Target, the endoribonuclease YoeB from Actinomycetes: MSLRIVFTPHAWQEYDTWLRHDTKMARRISKLIIDVQRDPHGTGLGKPELLKGPLAGWSSRRINDEHRLIYRVRGDNLEIAACHGHYEDK

Starting binder, a 124-residue nanobody: QVQLQESGGGLVQAGGSLRLSCTVSGRPLSHYNLGWFRQAAGKGREFVAAMSGLSGYTYHTDSVKGRFTISKDSAKNTMYLQMNSLKPEDTAVYYCAHLLTFLGVTAPEFYSNWGQGTQVTVSS

Predicted complex (target, then binder):
């Protein structure tokens, strides 16, 4: 069975904003989510990374140079925590 | 790397108002989540408020709710903190910083690229 896609309230607000103001970006995010859903731990689109520090336990994929998808798998859920902005690695 | 510059601090009487500014260099404000913290003498940094540059979503700590308003002006690449009904206990250095995600909106470790700070002093 496919993982259930679960947005945090803030991540949903980000996605909804993209839908209203930049549908090309919204489509890119949807494509990444589908790719993660198929192979959440693999080497799919957007250069998957395991995050460290305060975001330990979460993963990221690049939406573009400026924005990241932040997500994790818990049980049968693919949880989406962000689809806007990025952090700078140290 | 995002750079942030605070301004607008100063000395004000209790009950007065100030507006703080946080200007983002280089990239559009819409690329970032930003927040305000404050640090009173001898204390740690305390979360005040945060905002998504993309959506305008805001979150305020309970102690400033109703008195402080966070807003943005995308044309000036600037986030504002409007502080009304100021009290002596609002005296602090106010910092803006880049928020990684709203998962940790009140936690300083989720913020980076802290500004230099601007002093707010509220006299009784």
């Amino acid at each position: 069975m496919s993982l259930r896609i679960v947005f945090t309230p803030h991540a949903w607000q980000e996605y909804d904003t993209w839908l209203r103001h930049d549908t090309k970006m919204a489509r890119r995010i949807s494509k990444l989510i589908i790719d993660v859903q198929r192979d959440p731990h693999g080497t799919g689109l957007g250069k998957p990374e395991l995050l460290k520090g305060p975001l330990a336990g979460w993963s990221s994929r690049r939406i573009n140079d400026e924005h990241r998808l932040i997500y994790r798998v818990r049980g049968d859920n693919l949880e989406i925590a962000a689809c806007h902005g990025h952090y700078e690695d140290k | 790397q995002v750079q942030l510059q605070e301004s607008g601090g100063g000395l004000v009487q209790a009950g007065g108002s100030l507006r703080l500014s946080c200007t983002v260099s280089g990239r559009p404000l819409s690329h970032y989540n930003l927040g305000w913290f404050r640090q009173a003498a001898g204390k740690g940094r305390e979360f005040v408020a945060a905002m998504s540059g993309l959506s305008g979503y805001t979150y305020h700590t309970d102690s400033v709710k109703g008195r402080f308003t966070i807003s943005k002006d995308s044309a000036k690449n600037t986030m504002y903190l409007q502080m009304n009904s100021l009290k002596p206990e609002d005296t602090a250095v106010y910092y803006c910083a880049h928020l990684l995600t709203f998962l940790g909106v009140t936690a300083p470790e989720f913020y980076s690229n802290w500004g230099q700070g601007t002093q707010v002093t509220v006299s009784s």

The site on YoeB comprised a helix running through His10, Gln13, Glu14, Thr17 and Trp18, strand residues such as Ala81, and loops around Pro54 and His84. Initially the nanobody's CDR2 lay on the helix, CDR1 reached Glu66, His67 and His84, and CDR3 covered a largely hydrophobic patch including Pro54, Leu55 and Ala81. Numbering is sequential along each chain, not by an antibody scheme.

All structures and effects came from computational prediction, and nothing was measured in the lab. Each mutant was built on, and compared with, the incumbent, the best design up to that point.

S52E was predicted to destabilize the complex severely. Ser52, in CDR2, had only grazed the target's His10 and His84, and the mutant had no reliable pose. A longer, charged side chain may not have fitted there.

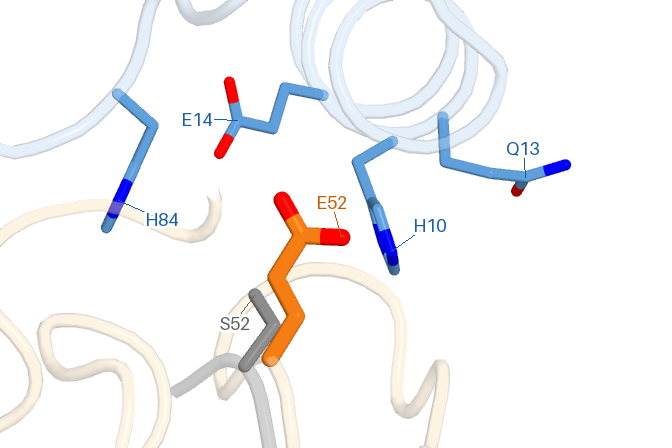
S52E near His10, Gln13, Glu14 and His84, with the old side chain gray, the new one orange and target residues blue. In every panel, a dashed line is a polar contact in that particular model; the text goes by what most predictions agree on, which may be fewer bonds.

L54M was predicted to destabilize the complex. Like the leucine, this CDR2 methionine lay against the target's Glu14, Thr17, Trp18 and His84, and CDR3 even gained packing. The contacts did not explain the loss, though methionine's flexibility may have been a cost.

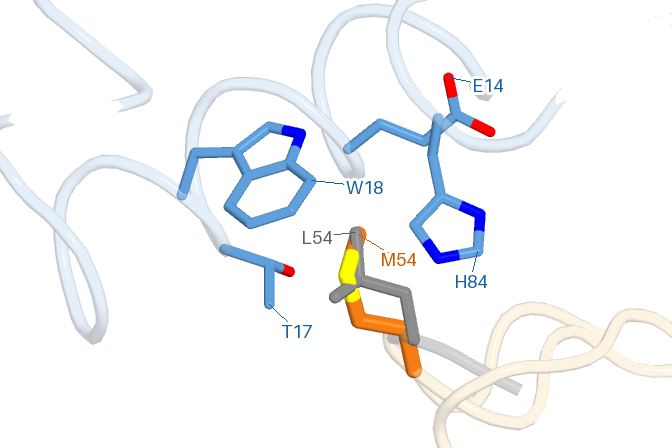
L54M with the target's Glu14, Thr17, Trp18 and His84.

For N33Y/Y57E, the prediction was strong destabilization, with no dependable binding mode. Asn33 in CDR1 had brushed the target's His10, Glu14 and His84, while Tyr57 in CDR2 had rested on His10 and Gln13. Either crowding at 33 or trading a ring for a charge at 57 could have been responsible.

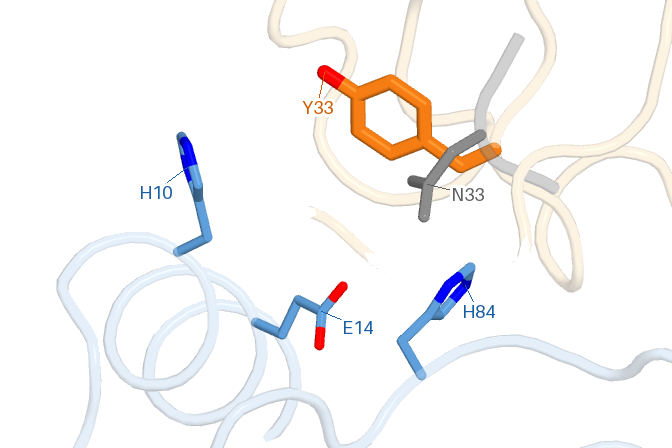
N33Y with the target's His10, Glu14 and His84.

S52Y was predicted to destabilize the complex greatly, and again no pose could be trusted. Since a neutral ring fared like glutamate, the likelier problem was a lack of room beside the target's His10 and His84.

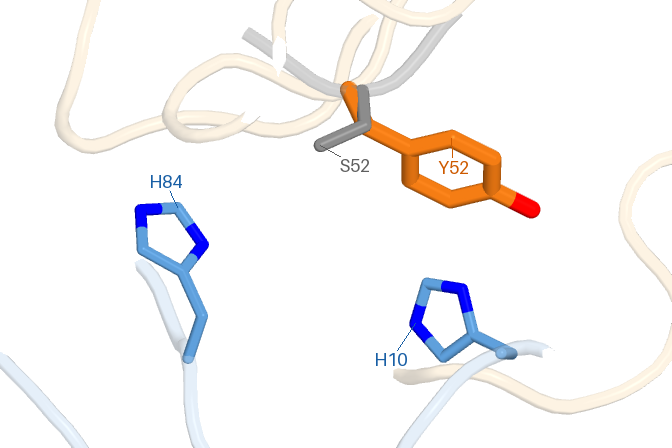
S52Y with the target's His10 and His84.

N33S/S55D was predicted to be destabilizing. The shorter Ser33 grazed only the target's His84, Asp55 in CDR2 kept the serine's contact with Thr17, and the binder's Tyr57 left Gln13. A carboxylate near the target's Glu14 may have been unfavorable, but neither mutation was tried alone.

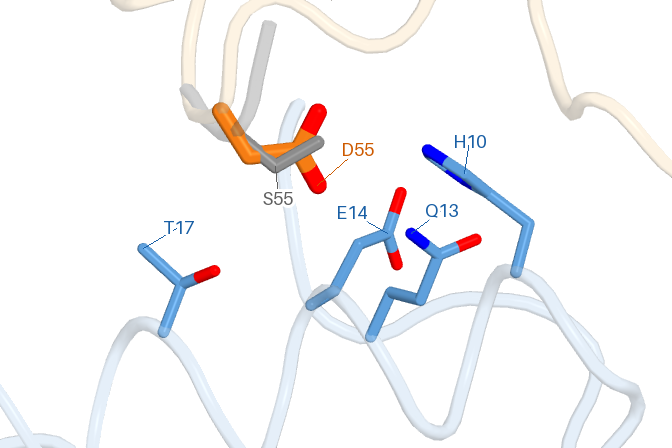
S55D with the target's His10, Gln13, Glu14 and Thr17.

L54T/H98Q/T101L was predicted to destabilize the complex heavily and yielded no credible pose. It shrank the leucine that lay on the target's helix and altered two CDR3 residues: His98, which had skimmed the target's His86, and Thr101, which had met its Leu55. The blame could not be divided.

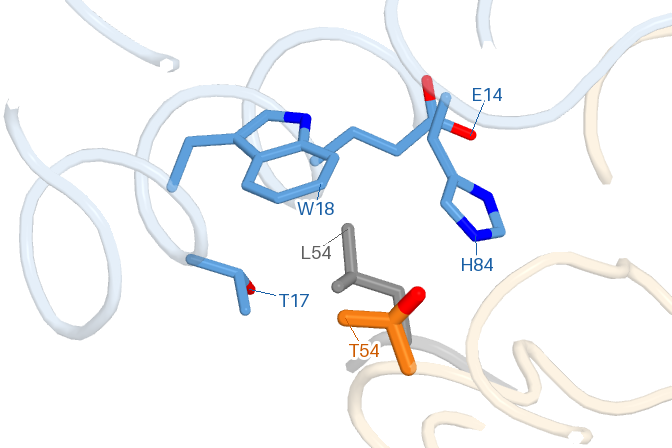
L54T laid onto the earlier design's pose, with the target's Glu14, Thr17, Trp18 and His84.

L54W was predicted to stabilize the complex and became the incumbent. The indole covered the same target residues as leucine, Glu14, Thr17, Trp18 and His84, probably with a broader, more rigid surface. The pose shifted: the binder's Ser55, Tyr57 and Leu103 gained packing on Gln13, Pro9 and Leu55 respectively, while Ser30 lost its backbone hydrogen bond to His84.

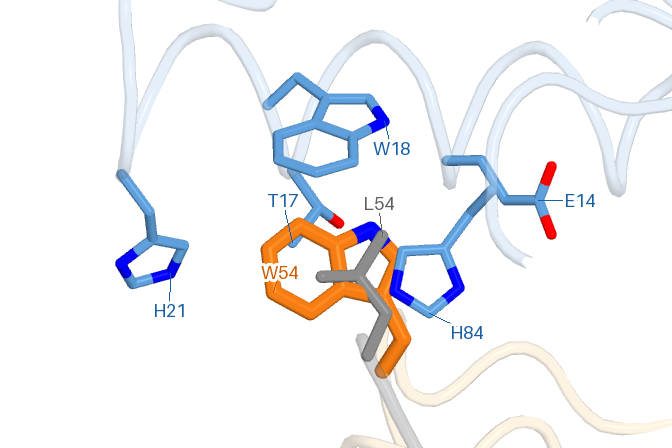
L54W with the target's Glu14, Thr17, Trp18, His21 and His84.

S55T/L100G/S112V was predicted to stabilize the complex further and was carried forward. Thr55 hydrogen-bonded to the target's His10 and packed against His10, Gln13 and Glu14. In CDR3, Gly100 exchanged leucine's packing on the target's Tyr87 for a main-chain hydrogen bond with His86, perhaps because losing the side chain let the backbones approach. Val112 only grazed the target's Glu88. The binder's Trp54 also gained a hydrogen bond to the Glu14 backbone, and Ser30 regained its bond to His84. No mutation could be credited individually.

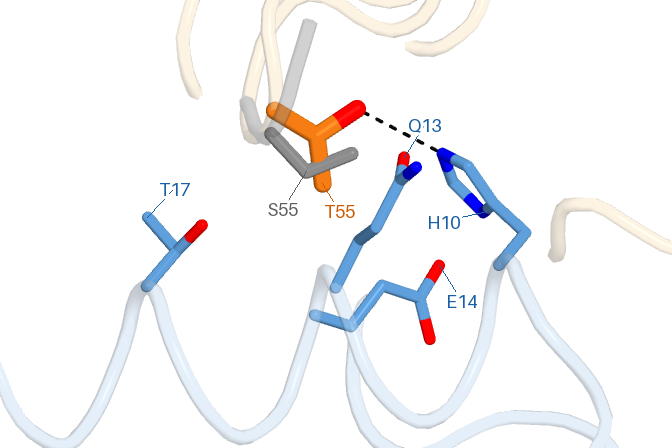
S55T with the target's His10, Gln13, Glu14 and Thr17.

With S52A/Y57G, the complex was predicted to lose stability. Ala52 still brushed the target's His10, but glycine removed the packing that Tyr57 had provided there. The binder's Tyr59 gained a hydrogen bond to His10 as Thr55 lost one. Uncovering the histidine plausibly contributed.

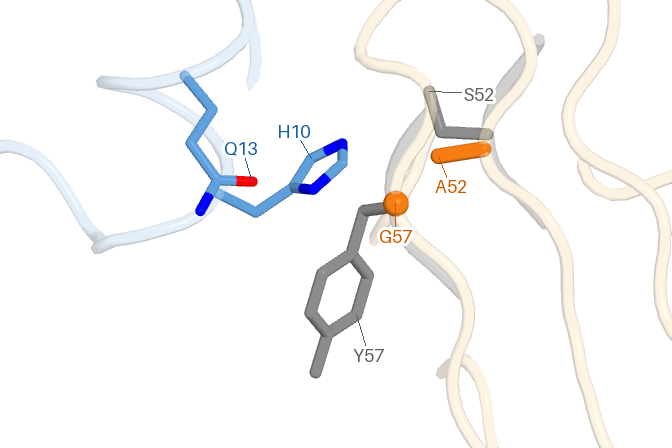
Y57G and S52A with the target's His10 and Gln13.

S30N/F102I/E109Y was predicted to destabilize the complex markedly. Asn30 in CDR1 lost serine's backbone bond to the target's His84. In CDR3, Ile102 still touched His10, though without an aromatic ring, and Tyr109 stayed on Pro54 and added a backbone hydrogen bond to Lys90. That gain apparently did not offset the losses, which included the hold of the binder's Thr55 on His10.

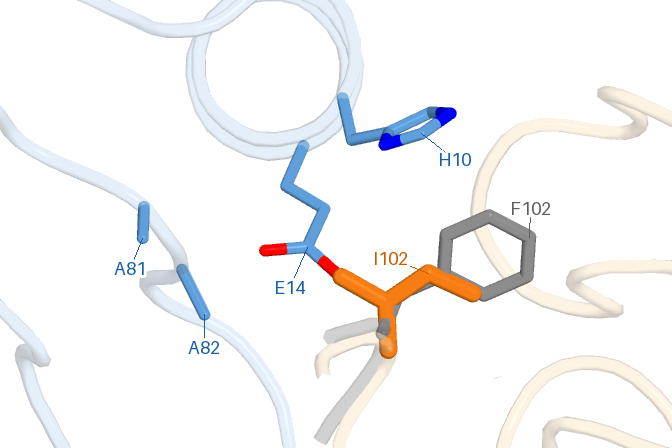
F102I with the target's His10, Glu14, Ala81 and Ala82.

Y32K/Y57L was predicted to stabilize the complex and replaced the incumbent. Leu57 packed on the target's His10 and Gln13, where tyrosine had by then reached only His10, and Ser52 gained a hydrogen bond to His10. Neither residue at CDR1 position 32 made steady contact. The binder's Arg27 switched its salt bridge from Glu66 to Asp89, Val2 formed a main-chain hydrogen bond with Lys90, and Ser30 let go of His84. Lys32 may have contributed indirectly, so leucine could not take sole credit.

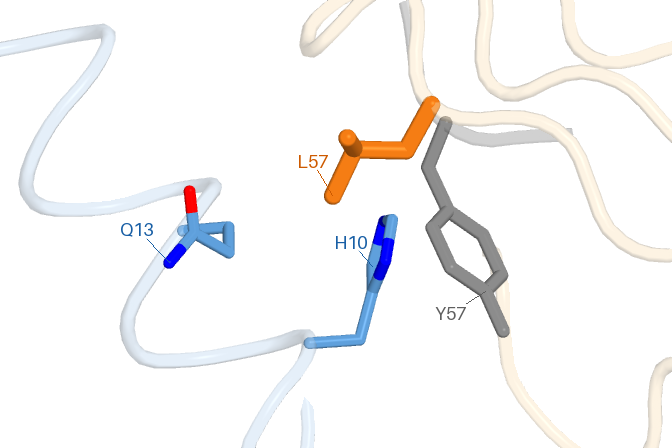
Y57L with the target's His10 and Gln13.

A large destabilization was predicted for W54L/T101S/F110Y. Leu54 lost the hydrogen bond to the target's Glu14 backbone. Ser101 gave up threonine's packing on Ile70, Gly85, His86 and Tyr87, bonding to the Tyr87 backbone instead. Tyr110 in CDR3 stayed on Pro54 and Leu55 and added a bond to the Pro54 backbone. The new polar contacts seemed a poor exchange for what was lost.

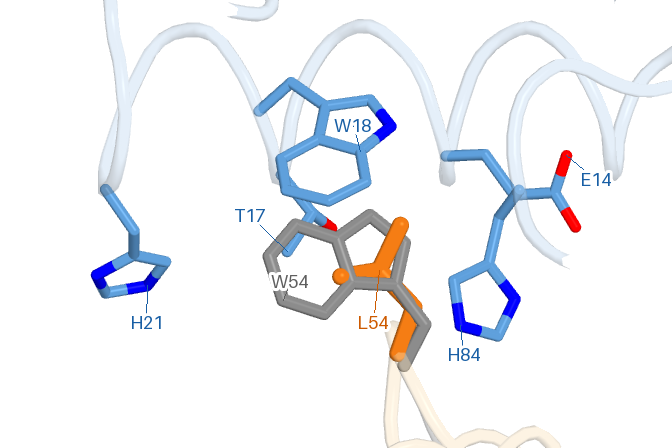
W54L with the target's Glu14, Thr17, Trp18, His21 and His84.

R27Y/T101M/F110W was predicted to destabilize the complex substantially. Tyr27 lost the salt bridge to the target's Asp89, although the binder's Lys32 formed one instead. Met101 extended its packing to Arg68, and Trp110 remained on Pro54 and Leu55. The binder's Ser52 and Tyr59 both lost their bonds to His10, so the bulkier CDR3 may have unseated CDR2.

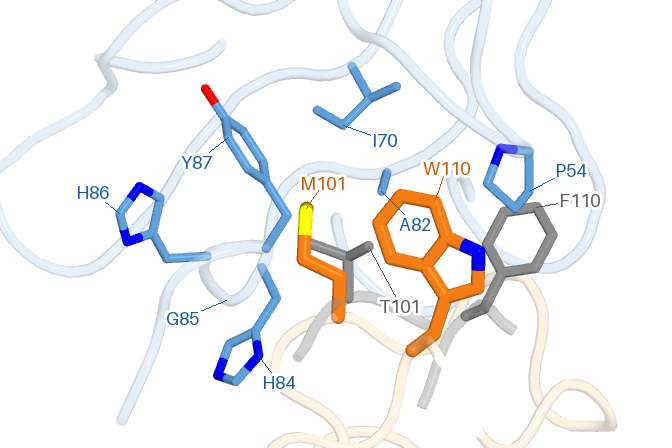
T101M and F110W with the target's Pro54, Ile70, Ala82 and His84 to Tyr87.

Y59L/G100Y/L103D was predicted to destabilize the complex sharply. Leu59 could not hydrogen-bond to the target's His10. Tyr100 packed widely, from Leu55 to Tyr87, but lost the main-chain bond with His86. Asp103 left the nonpolar Leu55 and Ala81, poor partners for a charge, and met Thr8. The pose shifted, and the links to the target's Asp89 and Lys90 from Arg27 and the binder's N-terminus broke.

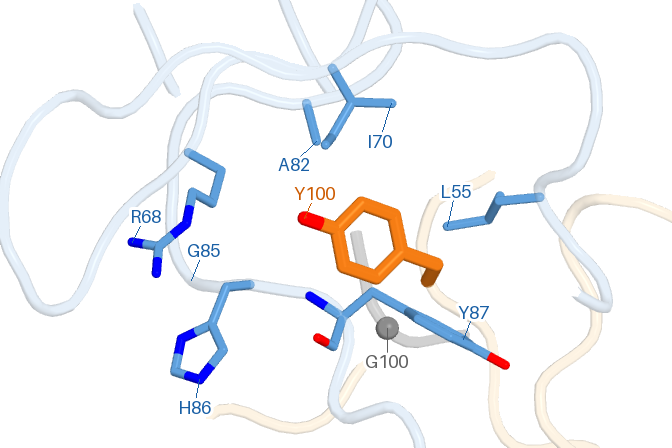
G100Y with the old binder laid onto the new pose, showing the target's Leu55, Ile70, Ala82, His86 and Tyr87.

W54L alone was predicted to destabilize the complex. Leucine touched the same target residues but lacked tryptophan's hydrogen bond to the Glu14 backbone, and the binder's Leu57 slipped off His10. The loss was smaller than with W54L/T101S/F110Y, suggesting that one or both CDR3 mutations had added to the damage there.

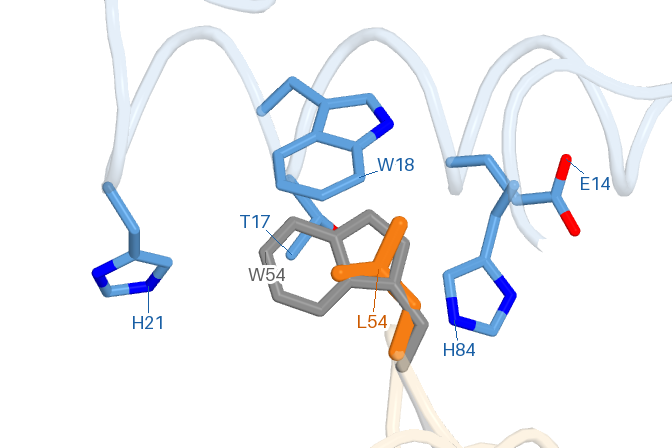
W54L with the target's Glu14, Thr17, Trp18, His21 and His84.

G100M/F102M/L103I was predicted to be strongly destabilizing. Met100 packed on the target's His86 in place of the main-chain bond, Met102 stayed on His10, and Ile103 added contacts with Ile70 and Ala82. As in the G100Y-containing mutant, the binder's Gln1, Val2 and Arg27 released Lys90 and Asp89, consistent with a side chain at 100 pushing that target segment away.

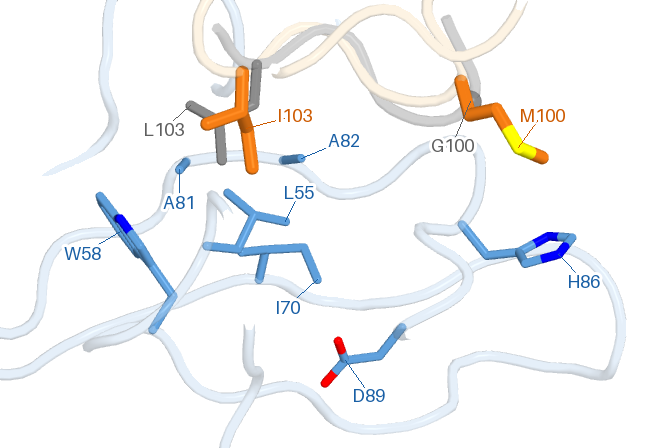
L103I and G100M with the target's Leu55, Ile70, Ala81, Ala82 and His86.

F102N was predicted to destabilize the complex by a wide margin. Asparagine still touched the target's His10, but the binder's Ser52, Thr55 and Leu57 all lost interactions with it. The phenyl ring probably helped seat the histidine against CDR2.

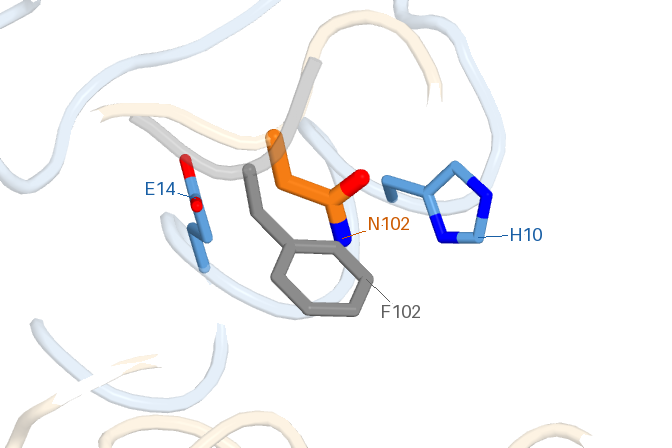
F102N with the target's His10 and Glu14.

The best design carried Y32K/L54W/S55T/Y57L/L100G/S112V. Its interface was modelled with confidence, and its complex was predicted to be far more stable than the starting one.

Final sequence: QVQLQESGGGLVQAGGSLRLSCTVSGRPLSHKNLGWFRQAAGKGREFVAAMSGWTGLTYHTDSVKGRFTISKDSAKNTMYLQMNSLKPEDTAVYYCAHLGTFLGVTAPEFYVNWGQGTQVTVSS

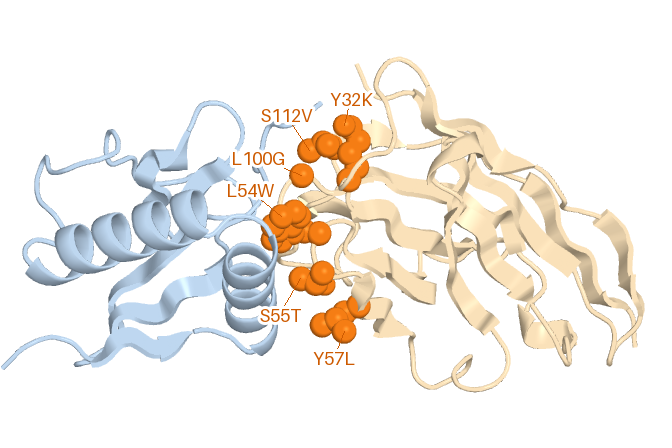
The final complex, with the target pale blue, the binder pale orange and side chains that differ from the start as orange spheres.

On YoeB's helix, the predictions favored a large aromatic at binder position 54, with tryptophan covering Glu14, Thr17, Trp18 and His84, and a close enclosure of His10. That enclosure combined Phe102, compact packing from Thr55 and Leu57, and hydrogen bonds from a small Ser52 and from Tyr59. Along the target's C-terminal loop, the favored designs had Gly100 pairing with the His86 backbone, Thr101 packed beside it, and Arg27 opposite Asp89. Hydrophobic Leu103 and Phe110 covered the patch around the target's Leu55.

Single mutants argued most directly against large side chains at 52, leucine or methionine in place of tryptophan at 54, and a small polar residue at 102. Combined mutants suggested, less certainly, avoiding bulk at 100, glycine at 57, and acidic residues at 55, 57 or 103.